The target is a lipocalin from Rhipicephalinae, a group of ticks. Lipocalins are small barrel-shaped proteins, many of which carry small molecules.

Target sequence: MQTFPSMKFSLIVVYAVLFAWTTNALRGPSKLQRETPDTFKVFDGFEHAIAITDIDNDSILDCLSAYRTAYDPEAHTATYVWSLASPDGNKSRQHASLHFKAGDTPDTVKFTVGSDDTVEVARFRFTDYKTCAVVELPHFGDQCTLWVNDGVQDHIPEKCLDQFADICGNGVSHYDAEMCMDVE

The binder is a 65-residue minibinder.

Starting binder sequence: NYPEFSLNSGGYHMSLLEFFRLVKEFKELIKRGVPASELRERLDRMQVPEAAKAVVRRIIAKSEQ

All structures and all judgements of binding below came from computer prediction, not from the lab, so whether any of these designs binds is unknown.

The site on the target mixes two kinds of surface. Strand residues such as V81, W82, L84 and V113, with I60, P87 and F140 from the loops, offer nonpolar contacts. Around them lie many acidic residues: D56, D58, D88, D116, E120 and D142. The starting binder met this site with three segments: an N-terminal loop (Y2 to S6) running beside H95 and A96, a long first helix crossing I60, F140 and H139, and a third helix near D56 and D88. Each variant below was built on the best design so far, called the incumbent.

## F5N and F20T

This variant replaced F5 in the binder's N-terminal loop (F5→N) and F20 in its first helix (F20→T). It was a far poorer predicted binder, and the starting design remained the incumbent. F5 had packed against the target's L84, P87 and Q94 and shared a backbone-to-backbone hydrogen bond with H95. F20 had packed against I60, L61, F140 and G141. With both replaced, the model could not place the binder reliably. Swapping two large aromatics for small polar side chains probably cost too much nonpolar contact, though the pair cannot be separated.

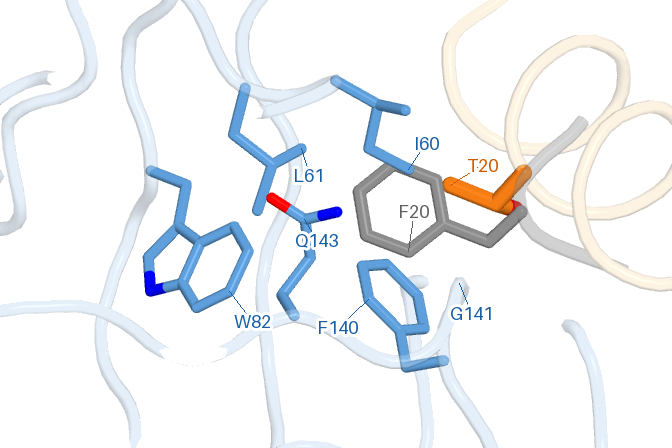
F20→T, with the old side chain in gray, the new one in orange and the target's I60, L61, F140 and neighbors in blue. Only one of the repeated predictions is pictured each time, with dashes for its possible hydrogen bonds; the text counts only contacts that most of the models share.

## L17R and F20L

Two neighboring positions changed in the first helix: L17→R and F20→L. The result was a better predicted binder, which became the new incumbent. L17 had packed against V113, D116, E120 and F140. R17 kept those neighbors, added T118, and formed salt bridges with D116 and E120. L20 gave up I60 but held L61, F140 and G141, and gained a backbone-to-backbone hydrogen bond with G141. A positive charge beside two acids is a plausible reason for the gain, but this variant alone cannot say how much L20 contributed.

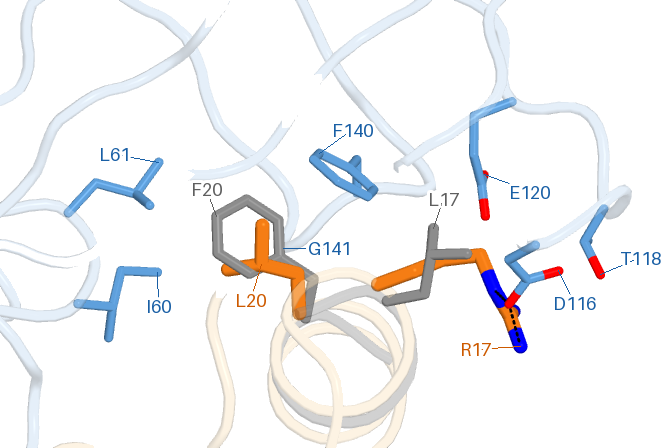
L17→R and F20→L beside the target's D116, E120, F140 and G141.

## F19I and K27Y

Both replacements were again in the first helix: F19→I and K27→Y. As a predicted binder, this variant was about level with the incumbent, which stayed in place. I19 still packed against I60 but lost P87. K27 had made a salt bridge with D58 and a hydrogen bond to the backbone of G141; Y27 instead packed against D58 and hydrogen-bonded to its backbone. The losses and gains may roughly have cancelled.

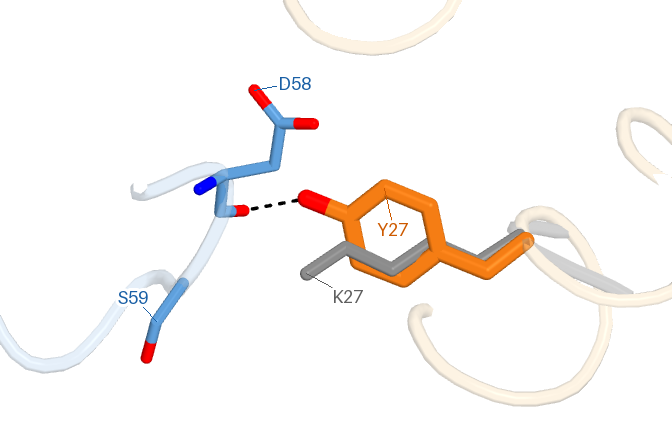
K27→Y near the target's D58 and S59, with the old binder laid onto the new pose.

## F5I and R58I

Here F5→I in the loop was joined by R58→I in the third helix. Predicted binding was far poorer, and the incumbent stood. F5 had its contacts with L84, P87, Q94 and H95, while R58 hydrogen-bonded to the backbone of S59. The model found no dependable placement for the new version. Isoleucine is nonpolar but not aromatic, and at position 58 it cannot replace arginine's hydrogen bond; either change could be to blame.

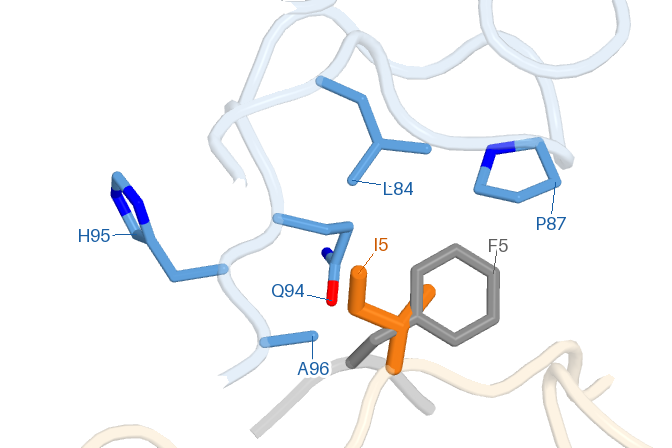
F5→I beside the target's L84, P87, Q94 and H95.

## K24Y

A single replacement, K24→Y, fell in the first helix. It made a better predicted binder and was carried forward as the new incumbent. K24 had formed a salt bridge with D142 and a hydrogen bond to the backbone of P138. Y24 gave up both, yet still packed against P138, H139 and G141, and hydrogen-bonded to H139. An aromatic ring may simply suit this proline and histidine surface better than a flexible charged chain.

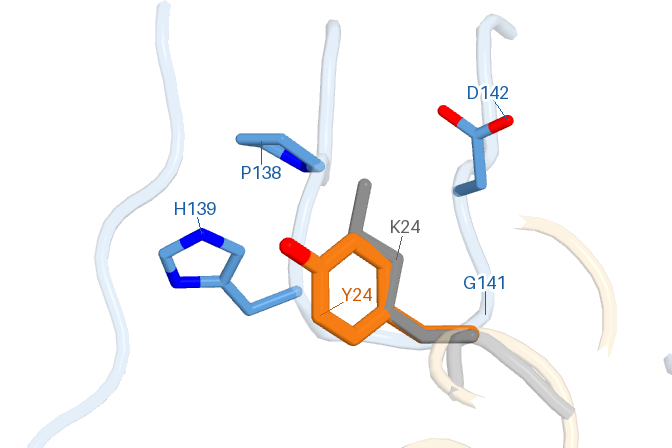
K24→Y against the target's P138, H139, G141 and D142.

## R17L and Y24K

This variant put leucine back at position 17 (R17→L) and lysine back at position 24 (Y24→K). It was a far poorer predicted binder, so the incumbent was kept. L17 still touched V113, D116 and E120, but the salt bridges were gone, along with the contacts to T118 and F140. K24 kept only H139. Nearby, K27 lost its hydrogen bond to the backbone of G141. Losing a charge match and an aromatic contact together could explain the drop, without showing which mattered more.

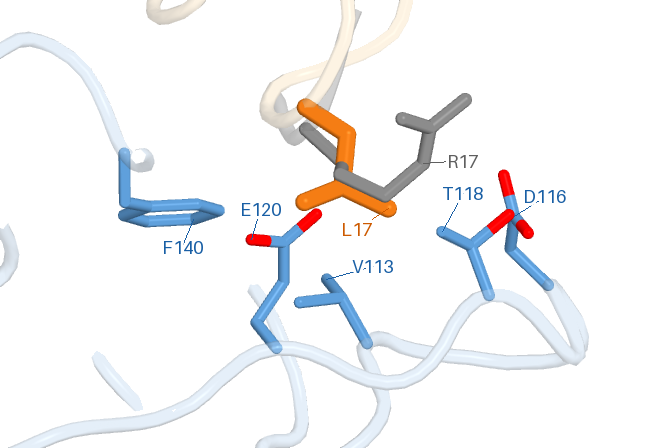
R17→L beside the target's V113, D116, E120 and F140.

## F19K and V55T

F19→K in the first helix was paired with V55→T in the third. The outcome was a far poorer predicted binder, and the incumbent held. F19 had packed against I60 and P87, and V55 against I60. The variant had no trustworthy placement on the target. Both replacements put more polar side chains where the contacts had been nonpolar, which probably hurt, though their shares are unknown.

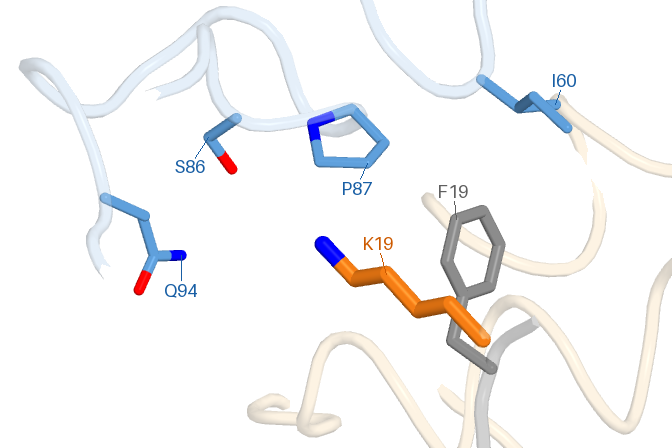
F19→K near the target's I60 and P87, with the variant laid onto the earlier design's pose.

## R17M

Only position 17 changed: R17→M. This was a poorer predicted binder, and the incumbent was retained. M17 still packed against V113, E120 and F140 but lost both salt bridges and the contacts with D116 and T118. E4, in the loop, also lost its packing on A96 and its hydrogen bond to the backbone of S97. Methionine is long but uncharged, so the result suggests that length alone does not replace arginine's charge here.

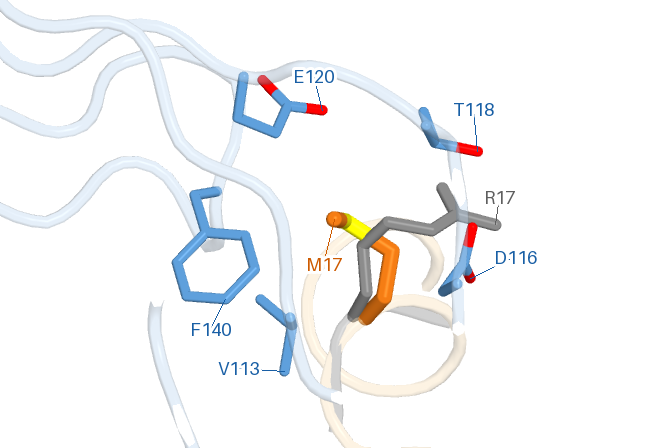
R17→M among the target's V113, D116, T118, E120 and F140.

## S15N and A51N

Asparagine entered twice: S15→N, just before the first helix, and A51→N in the third. The pair gave a better predicted binder, and both replacements joined the new incumbent. S15 had made no steady contact with the target; N15 hydrogen-bonded to D116. A51 had packed against D88; N51 kept that contact and added a hydrogen bond. Neutral polar side chains can hydrogen-bond to acids without adding repulsion, a likely benefit at either position. E18 did, however, come close to D116, which carries the same charge.

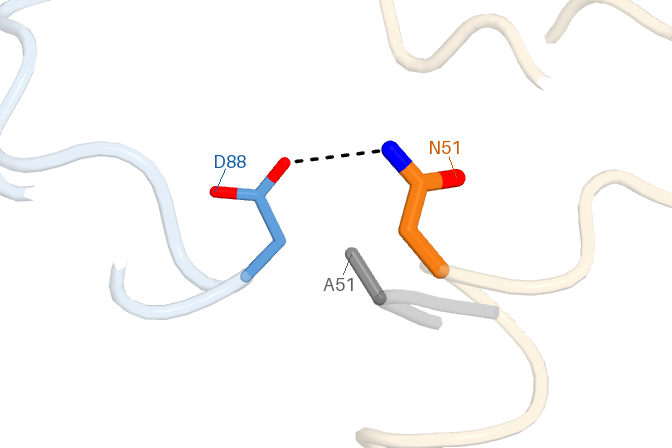
A51→N beside the target's D88.

## Y2S and S6P

Two loop positions changed: Y2→S and S6→P. Predicted binding became far poorer, leaving the incumbent unchanged. Y2 had packed against V81 and H95, and S2 kept only H95. S6 had used its backbone to hydrogen-bond to Q94, and P6 made only faint contact there. E4 lost its contacts with A96, G114 and the backbone of S97. Proline's backbone has less capacity for hydrogen bonding than serine's, and serine is far smaller than tyrosine, so both changes are suspects.

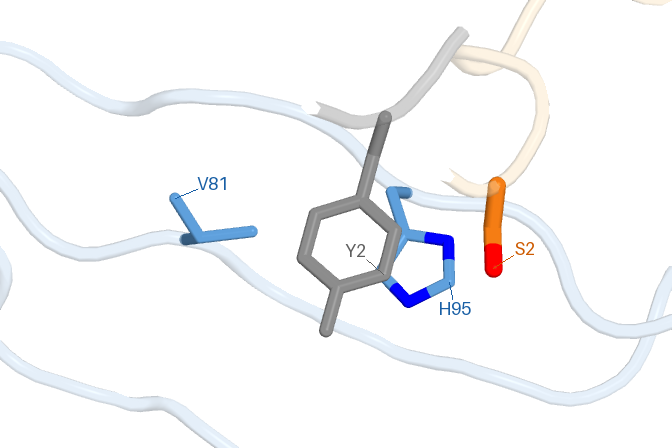
Y2→S beside the target's V81 and H95.

## R17M and R21K

R17→M returned, now with R21→K one helical turn further along. The variant was a poorer predicted binder, and the incumbent remained. M17 kept all of arginine's packing partners but neither salt bridge. R21 had packed against H139; K21 formed a salt bridge with E120 instead. That new charge pair evidently did not make up for what was lost, perhaps because D116 was left without one.

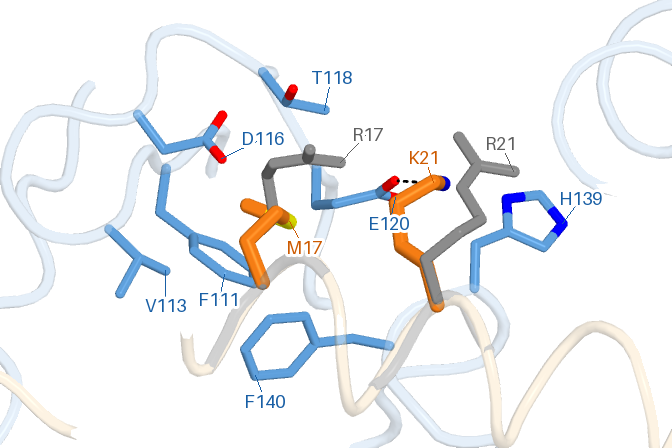
R17→M and R21→K near the target's D116, E120, H139 and F140, with the old binder laid onto the new pose.

## E4D and F19Q

E4→D shortened an acidic side chain in the loop, and F19→Q changed the first helix. This proved a far poorer predicted binder, and the incumbent stayed. E4 had packed against A96 and G114 and hydrogen-bonded to the backbone of S97, while F19 covered I60 and P87. The variant could not be placed with any certainty. Aspartate keeps the charge but has less reach, and glutamine is polar where the contacts were nonpolar; the trial does not separate them.

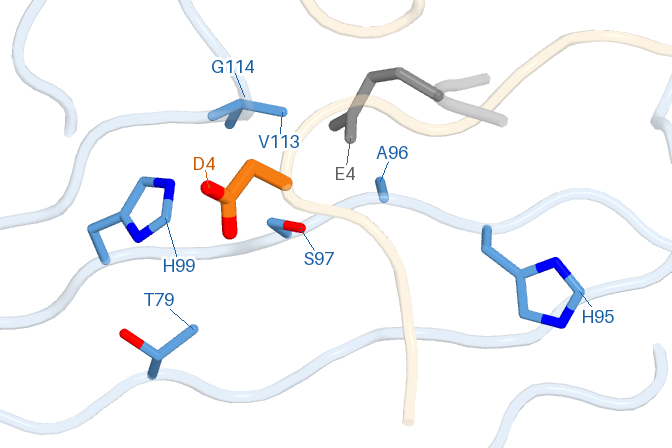
E4→D near the target's A96, S97 and G114, with the variant laid onto the earlier design's pose.

## E4F and E18F

Two glutamates became phenylalanine: E4→F in the loop and E18→F in the first helix. The variant was a far poorer predicted binder, and the incumbent was kept. E18 had sat near the like-charged D116, so removing its charge might have seemed harmless. E4, however, had hydrogen-bonded to the backbone of S97, which phenylalanine's side chain cannot do. That may be the costlier loss, but the model gave no reliable placement from which to tell.

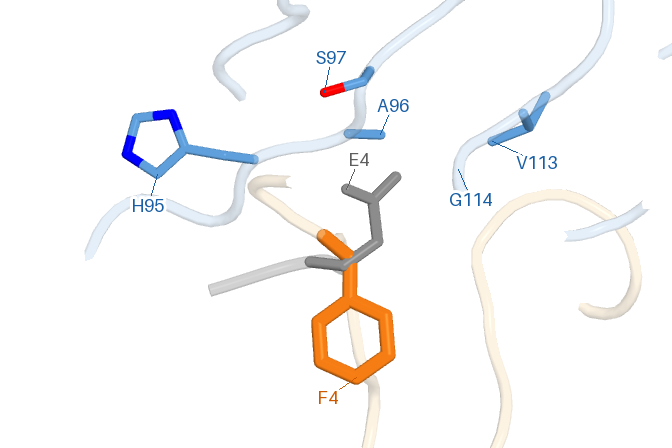
E4→F beside the target's A96, S97 and G114.

## F5V

F5→V was the only replacement. It made a far poorer predicted binder, and the incumbent stood. V5 made only slight contact with P87 and Q94, losing L84 and the backbone hydrogen bond with H95. The binder also shifted: E4 moved from A96 and S97 to S115, and S6 lost its backbone hydrogen bond to Q94. Valine is nonpolar but much smaller than phenylalanine, so it probably fills too little of this surface.

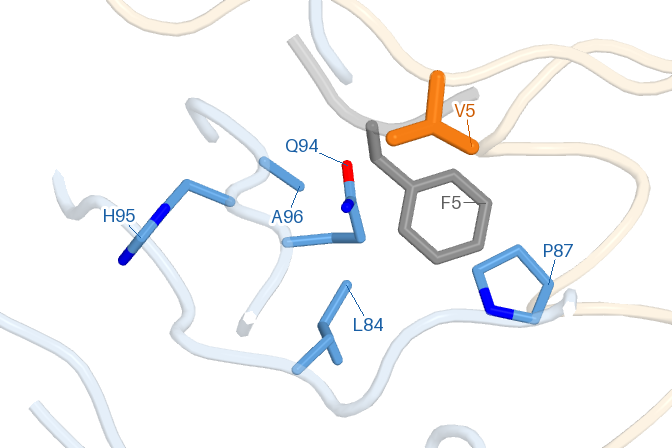
F5→V beside the target's L84, P87, Q94 and H95.

## S6A

Position 6 alone changed, S6→A. The variant and the incumbent were about equal as predicted binders, and the incumbent was kept. The one contact here, a hydrogen bond from the binder's backbone to Q94, survived intact. Since the serine side chain had no listed contact, removing its hydroxyl probably cost little.

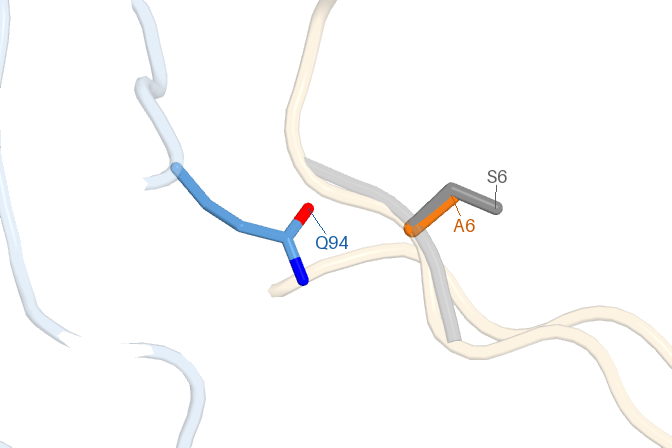
S6→A beside the target's Q94.

## The best design

The best design was the incumbent that gained N15 and N51. It was a far better predicted binder than the start, from which it differs by S15→N, L17→R, F20→L, K24→Y and A51→N.

Final binder sequence: NYPEFSLNSGGYHMNLREFLRLVYEFKELIKRGVPASELRERLDRMQVPENAKAVVRRIIAKSEQ

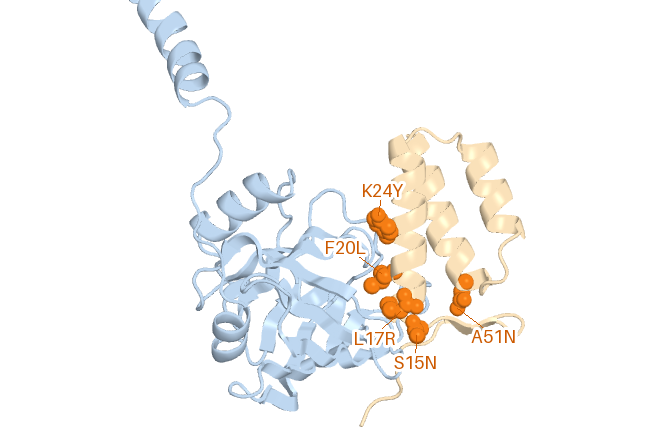
The whole final complex, target in pale blue and binder in pale orange, with the side chains that differ from the start as orange spheres.

## What this target wants from a binder

The predictions favor a large aromatic at position 5, against L84, P87 and Q94. Valine alone failed badly there, and asparagine and isoleucine failed in pairs. They favor arginine at 17, facing D116 and E120: methionine alone was poorer, even though it kept some of the packing. At 24, tyrosine did better than lysine against P138 and H139.

Other lessons are less certain because edits came together. Position 19 seems to need a nonpolar side chain over I60 and P87; isoleucine was tolerated alongside K27→Y, while lysine and glutamine appeared only in failed pairs. Glutamate at 4 looks valuable for its hydrogen bond to the backbone of S97, but it was never tested alone. Asparagines at 15 and 51 helped as a pair near D116 and D88. Leucine at 20 arrived with R17, so its own worth is unknown. At 6, alanine was as good as serine, while proline failed alongside Y2→S.

In short, the predictions favor positive or neutral polar side chains beside the acids and well-filled nonpolar contacts between them. They warn against shrinking F5, taking the charge from R17, and probably against placing polar groups over I60 and P87.